Side chains at the interface of a minibinder and a NifU domain

A glutamine on one of the target's helices meets three binder side chains at once: a leucine and a phenylalanine lie against it, and an asparagine forms a hydrogen bond with it. The target is the NIF system FeS cluster assembly NifU N-terminal domain-containing protein from Actinomycetota, and its partner is an 82-residue minibinder. Every structure and effect here comes from computational prediction, not measurement.

Target sequence: MRLEQMYQEVILDHYKNPQHKGLRDPFDSEVHHVNPSCGDELTLRVRLSADGETVEDVSYEAVGCSISQASTSVMAEEIVGRPVAEAMVKLQEFEKMIVSRGQEEGDEDIIGDGVAFSGVAKYPARVKCALLGWKAFQAATAEALEEK

Starting binder: SEERGRRRRAGAKKLFLIYANYLEYLKKNREKYGKKFKTILKLLIGFMNNVFEQVTADEDPDDTAELRFVYEAVVASIAAAL

Predicted complex (target, then binder):
């Protein structure tokens, strides 16, 4: 099996078996983000620990392309239960890969299944799809910290 | 708005202080991260730079002075660990 086929199977699995999907209570912040180019819509909730240092939960509802939904599933899997600072390191690594126009492969030890999206970076029209969930998480976390 | 700007700067300051705590954790656990230690610190600096620029864009320097002080102190601490 070629590496590209393995990556496509990871994306499909996350699309068909999404991790942490479903809006949950309680939460600290909820955001609604859209990517009209792909018809993507995402509502994402974040719950942080009382001191704001740990991501206790991420929950979401999503419609749209398989790239946006699978990427959001990968993001939630990588960051739930992690320190906020670590989650932002993962976000930076994923974004660096996605905006690289295919020049960066990403580090599996940092972003896990997120490396499956390295091929998506070659298609400018899909970059926003891949980043939607990660950017929503960043915005929701910033809002949650403002309130603490 | 001015109120929105104030809230964003406060949130960014809290985030940068969280990073200072995370740096201490990384330093205590350096062997666990091995070759990844410096990579992680560089990514953290990159994220902090992006947040600082976004939050302080179009802001009066007097309004951003406290955030800049915290940002520079935390970035310097991370850089010293590289």
């Amino acid at each position: 099996m070629r590496l590209e086929q393995m990556y496509q199977e990871v994306i499909l699995d996350h699309y068909k078996n999404p991790q942490h999907k479903g809006l949950r209570d309680p939460f600290d912040s909820e955001v609604h983000h859209v990517n009209p180019s792909c018809g993507d819509e995402l509502t994402l909730r974040v719950r942080l620990s009382a001191d704001g240092e740990t991501v206790e939960d991420v929950s979401y509802e999503a419609v749209g392309c398989s790239i946006s939904q699978a990427s959001t599933s990968v993001m939630a899997e990588e960051i739930v239960g992690r320190p906020v600072a670590e989650a932002m390191v993962k976000l930076q690594e994923f974004e660096k890969m996605i905006v690289s126009r295919g020049q960066e492969e990403g580090d599996e030890d940092i972003i896990g299944d997120g490396v499956a999206f390295s091929g998506v970076a070659k298609y400018p029209a899909r970059v926003k799809c891949a980043l939607l969930g990660w950017k929503a998480f960043q915005a929701a976390t910033a809002e949650a910290l403002e309130e603490k | 708005s001015e109120e929105r700007g104030r809230r964003r700067r406060a949130g960014a300051k809290k985030l940068f202080l969280i990073y200072a705590n995370y740096l201490e954790y990384l330093k205590k656990n350096r062997e666990k991260y091995g070759k990844k230690f410096k990579t992680i610190l560089k990514l953290l600096i990159g994220f902090m730079n992006n947040v600082f620029e976004q939050v302080t864009a179009d802001e009066d320097p007097d309004d951003t002075a406290e955030l800049r002080f915290v940002y520079e102190a935390v970035v310097a601490s991370i850089a010293a660990a590289l």

That glutamine is Gln92. The binder's second helix covers it and target Val89, while the first helix rests on target Ala85, Met88 and Leu145. Each candidate makes one replacement in the best design so far and is compared with that design.

If K36Y were made in the second helix, would predicted binding suffer?

Result: Yes, it would. Binder Lys36 forms salt bridges with Asp107 and Asp109 of the target, and the tyrosine candidate cannot be placed with confidence. A neutral ring is probably a poor substitute for a positive charge beside two acids.

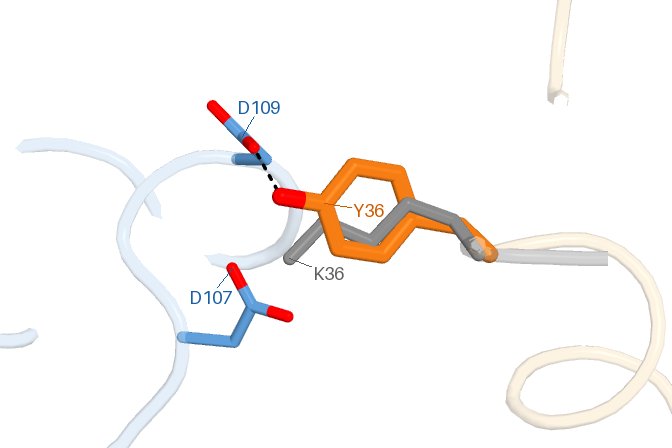
K36Y near target Asp107 and Asp109, with the old side chain in gray, the new one in orange and target residues in blue. In every panel, a dashed line is a polar contact in that particular model; the discussion ignores those that don't recur across predictions.

How would I18V, in the first helix, change engagement with the target?

Result: It weakens predicted engagement. Binder Ile18 rests against target Leu145. Valine is one carbon smaller and may fill that space less well, though the modelled complex is too uncertain to show this.

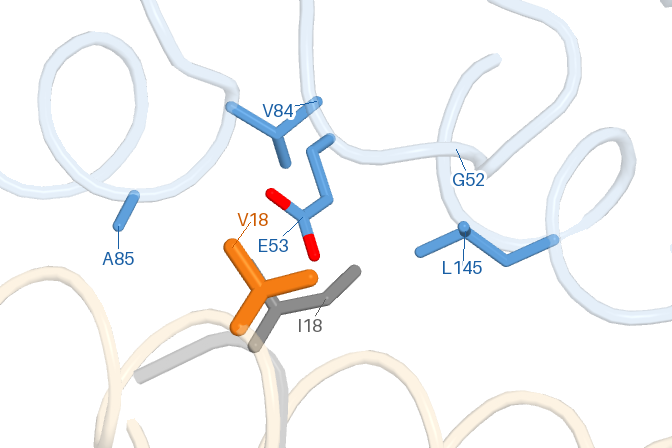
I18V among target Gly52, Glu53, Val84, Ala85 and Leu145.

How is the favourability of binding affected by G46R, in the second helix?

Result: It is predicted to go down. Binder Gly46 only grazes target Gln92, and no reliable arrangement emerges for arginine. One possible reason is repulsion from the target's nearby Lys96.

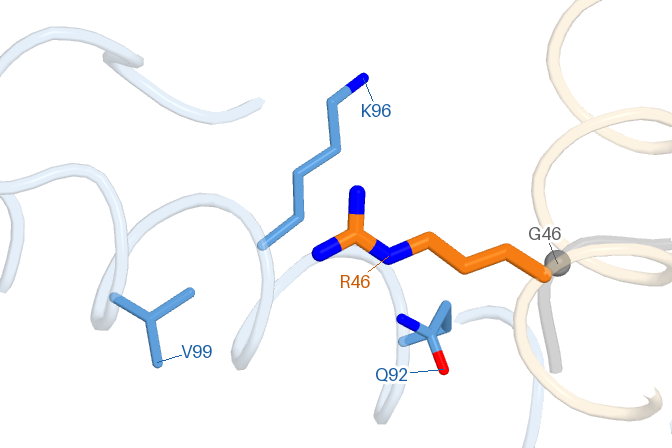
G46R with target Gln92, Lys96 and Val99.

What impact does G46Y have on binding strength?

Result: Computed binding strength decreases. Where glycine made minimal contact with target Gln92, tyrosine leaves the binder's placement in doubt. A broad, rigid ring may be hard to accommodate here.

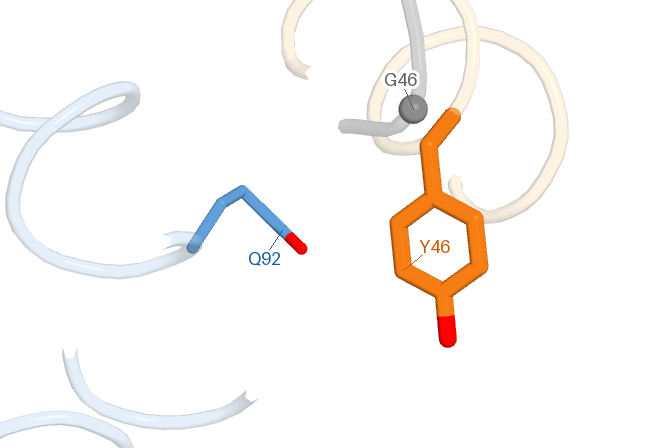
G46Y beside target Gln92.

Can you tell how binding shifts, if at all, with G46L?

Result: Predicted binding hardly shifts. Leucine lies against target Gln92 more fully than glycine does, yet the added contact brings no evident benefit. The starting binder remains the best design so far.

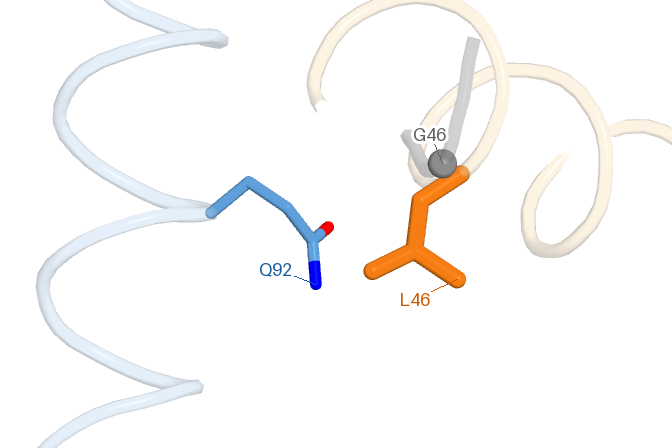
G46L beside target Gln92.

Would T39K, in the second helix, hurt the binder's grip?

Result: No, it is predicted to improve it greatly. Binder Thr39 merely brushes target Ile110. Lysine lies against that residue and forms salt bridges with target Glu93 and Asp107. Both parts of lysine seem useful, its hydrocarbon stem against the isoleucine and its charged tip between the acids. T39K is carried forward.

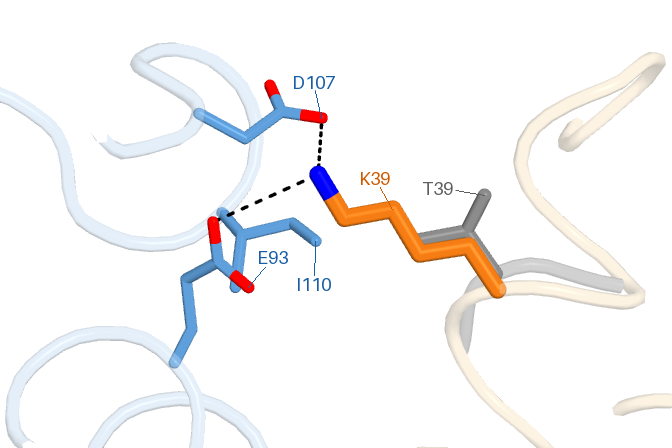
T39K with target Glu93, Asp107 and Ile110.

If K36Y were made with Lys39 in place, would predicted binding suffer?

Result: Yes, severely. Binder Lys36 both touches and pairs its charge with target Asp107 and Asp109, whereas the tyrosine candidate has no dependable placement. Lys39 apparently cannot cover for its neighbour, although both reach Asp107.

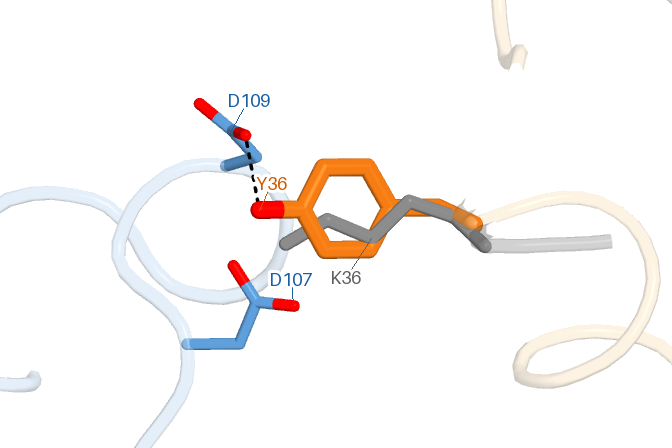
K36Y beside target Asp107 and Asp109.

How would I18L change engagement with the target?

Result: It leaves modelled engagement about the same. Binder Ile18 now touches target Glu53 and Leu145, while leucine touches Gly52, Glu53 and Val84. A nonpolar side chain of equal size seems to trade one set of contacts for a comparable one. Ile18 stays.

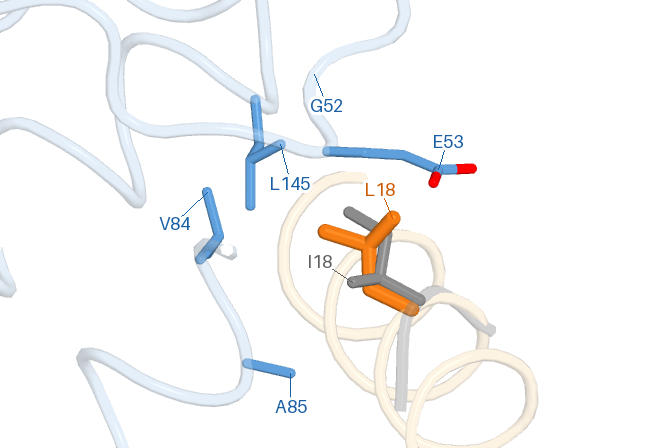
I18L among target Gly52, Glu53, Val84, Ala85 and Leu145.

How does I18Q affect the favourability of binding?

Result: Computed favourability goes down. Glutamine keeps contact with target Glu53 and hydrogen bonds to the backbone of Gly52, but it gives up Leu145, and binder Asn21 loses its hydrogen bond to Glu53. Together with valine and leucine, this suggests that position 18 needs both sufficient size and nonpolar character.

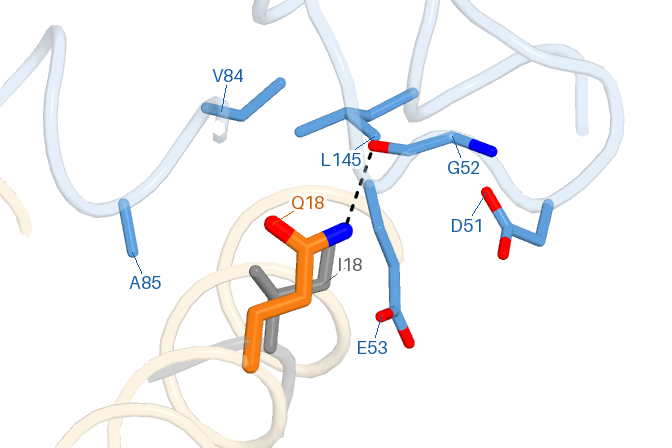
I18Q with target residues including Gly52, Glu53 and Leu145.

What does L43H, in the second helix, do to binding strength?

Result: Predicted binding strength decreases sharply. Binder Leu43 sits against target Val89, Gln92 and Glu93, and histidine yields no trustworthy picture of the complex. A flat, polar ring probably fits poorly where leucine covers a valine and the carbon stems of two polar residues.

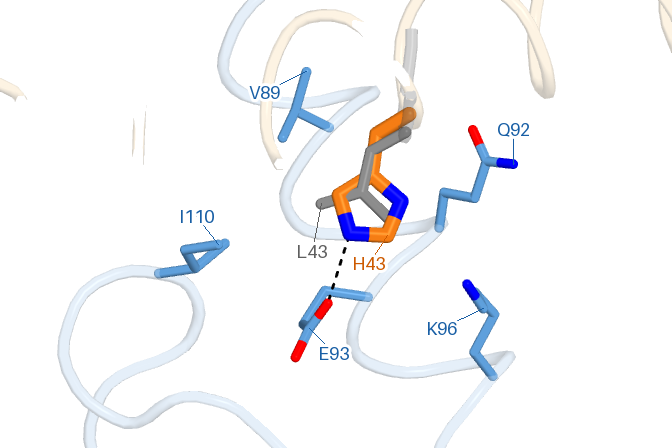
L43H among target Val89, Gln92, Glu93, Lys96 and Ile110.

Which way, if any, does binding shift with Y22V, in the first helix?

Result: It is predicted to shift far downward. The ring of binder Tyr22 covers target Ala85 and Glu86. Valine is likely too short to span that surface, although its own contacts cannot be established.

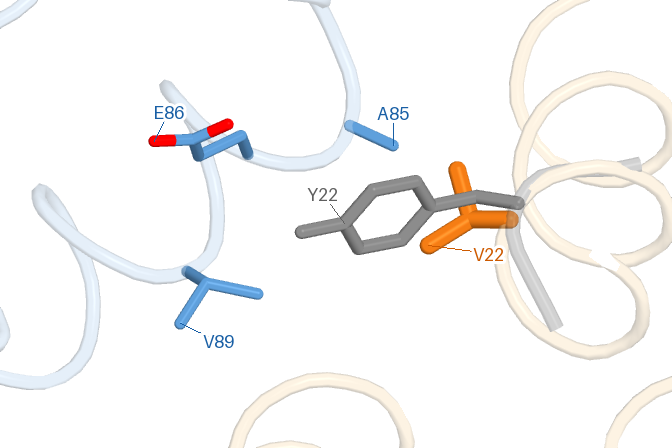
Y22V, laid onto the earlier design's pose, with target Ala85, Glu86 and Val89.

Would K14R, in the first helix, hurt the binder's grip?

Result: No, binding is expected to hold steady. Binder Lys14 hydrogen bonds to the backbone of target Lys148. Arginine keeps that bond, leans on Lys148 and adds a bond to the backbone of target Asp51. Either long, positive donor appears adequate, and Lys14 is retained.

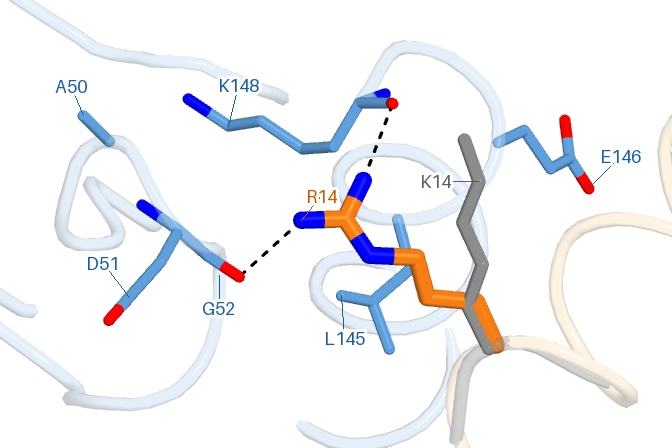
K14R with target residues including Asp51, Leu145 and Lys148.

If G46Y were made in the design carrying Lys39, would predicted binding suffer?

Result: Yes, by a wide margin. This time tyrosine can be placed, and it rests on target Gln92, which glycine scarcely reaches. That contact does not explain the loss, but tyrosine has now fared poorly here in two backgrounds.

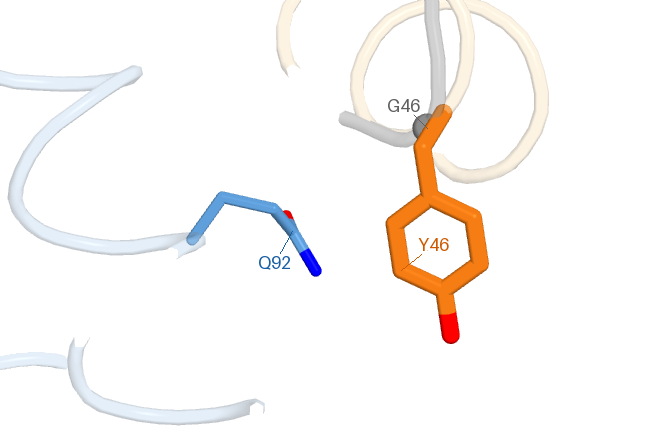
G46Y next to target Gln92.

How would G46E change engagement with the target?

Result: It strengthens predicted engagement. Glutamate turns glycine's faint touch on target Gln92 into fuller contact and forms a salt bridge with target Lys96, although binder Lys36 loses its packing against target Asp107. Set beside arginine, tyrosine and leucine, this suggests a preference for a flexible, polar side chain without positive charge. G46E is carried forward with T39K.

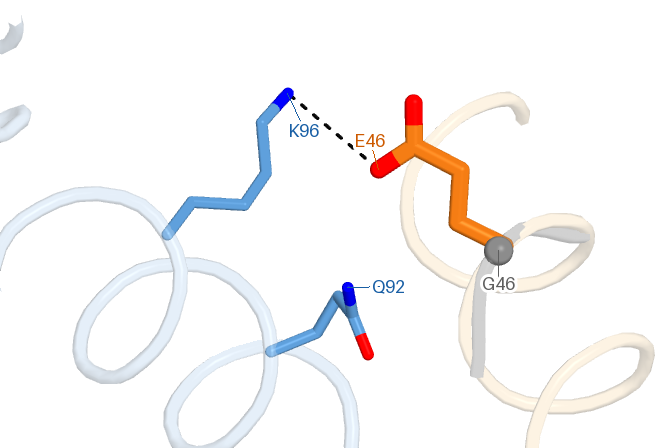
G46E with target Gln92 and Lys96.

How is the favourability of binding affected by K14G?

Result: It falls steeply in the prediction. In the best design so far, Lys14 hydrogen bonds to the backbones of target Leu145 and Lys148 and lies against the latter. Glycine keeps only a glancing contact with Leu145. Unlike arginine, it has no side chain to supply those bonds, and it may also loosen the binder's helix.

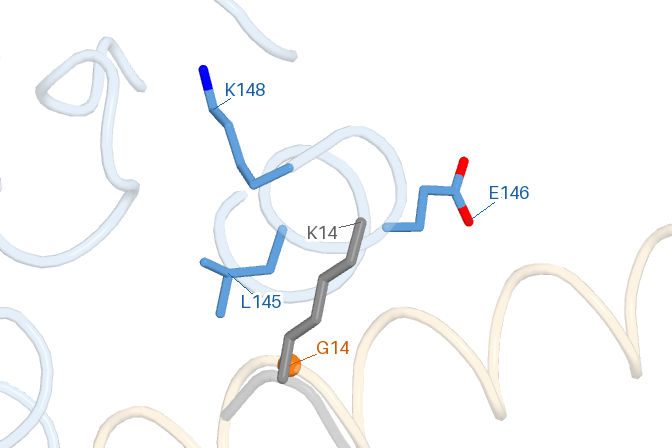
K14G near target Leu145, Glu146 and Lys148.

What impact does L44M, in the second helix, have on binding strength?

Result: Modelled binding strength increases. Leucine and methionine both touch target Val89, and binder Asn50 loses its hydrogen bond to target Gln92, so the contacts do not account for the gain. The unbranched methionine may simply settle more easily. L44M is carried forward too.

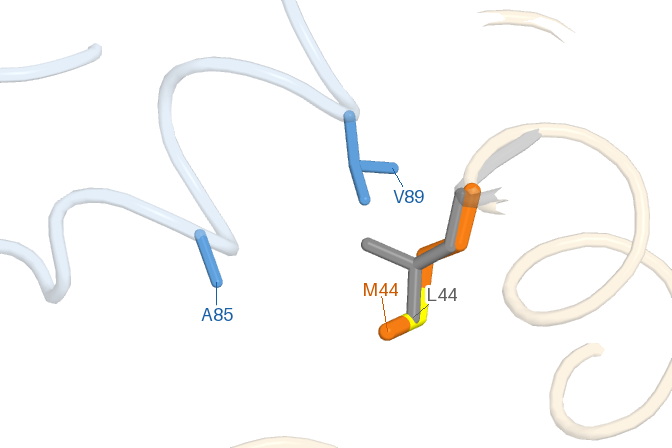
L44M near target Ala85 and Val89.

Can you say how binding shifts, if at all, with N21K, in the first helix?

Result: Computed binding stays about level. Binder Asn21 hydrogen bonds to target Glu53, while lysine lies against the same residue and forms a salt bridge. The charge pair may be worth no more than the bond it displaces, perhaps because water competes for both charges. Asn21 stays.

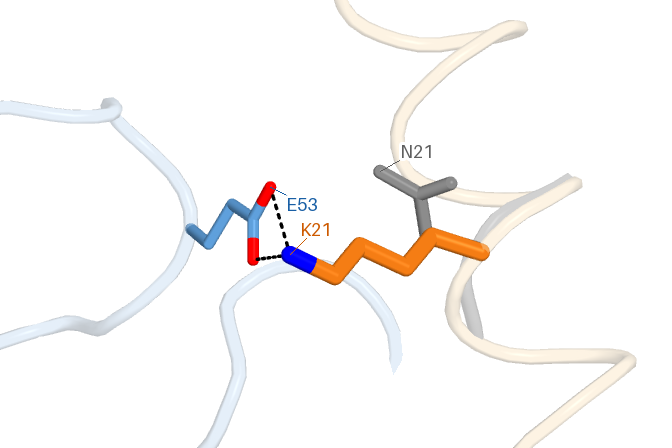
N21K beside target Glu53.

Would Y19M, in the first helix, hurt the binder's grip?

Result: No, the predicted grip improves. Binder Tyr19 touches target Ala85 and Met88, whereas methionine touches only Ala85. Elsewhere, binder Ile18 gains contact with target Val84, binder Asn50 regains its bond to target Gln92, and binder Phe47 loses contact with target Gln138. The slimmer side chain may let the helices seat a little differently. Y19M is carried forward.

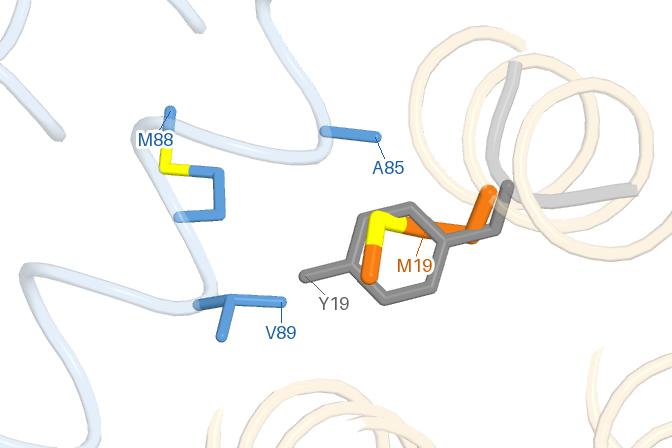
Y19M with target Ala85, Met88 and Val89.

If E46Q were made, would predicted binding suffer?

Result: No, it would hold about steady. Glutamine still lies against target Gln92 but lacks the salt bridge to target Lys96. That bridge therefore seems dispensable in this design, and the shape and polarity shared by glutamate and glutamine may matter more than charge. Glu46 is retained.

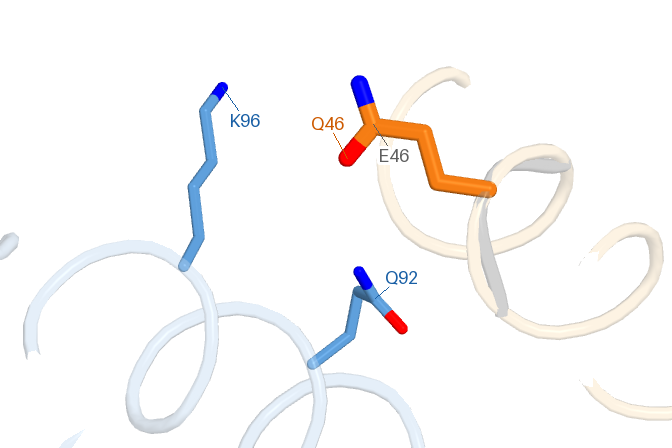
E46Q with target Gln92 and Lys96.

The best design overall is Y19M/T39K/L44M/G46E. It is predicted to bind far better than the starting binder, and its interface is modelled with confidence.

Final binder: SEERGRRRRAGAKKLFLIMANYLEYLKKNREKYGKKFKKILKLMIEFMNNVFEQVTADEDPDDTAELRFVYEAVVASIAAAL

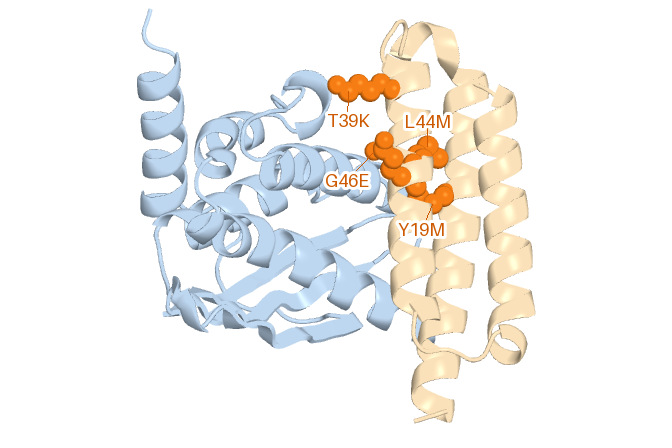
The whole final complex, with the target in pale blue, the binder in pale orange and the side chains that differ from the start as orange spheres.

What, then, does this target want from a binder? On the second helix, the predictions favour lysines at binder positions 36 and 39, facing the acidic patch of target Glu93, Asp107 and Asp109. Beside them, nonpolar binder Ile40, Leu43 and Phe47 cover the target helix around Val89 and Gln92, with binder Asn50 adding a hydrogen bond, though of these four only Leu43 is tested by replacement. Glutamate or glutamine suits position 46. Methionine is favoured at 44, even though it makes no clear target contact in the final complex.

On the first helix, the predictions favour lysine or arginine at 14 to reach the backbone at the target's chain end, isoleucine or leucine at 18, methionine at 19, and tyrosine at 22 over target Pro83, Ala85 and Glu86. Asparagine and lysine serve about equally at 21, opposite target Glu53.

The predictions argue against shortening the side chains at binder positions 14, 18 and 22, against polar replacements such as glutamine at 18 or histidine at 43, against tyrosine at 36, and against tyrosine or arginine at 46.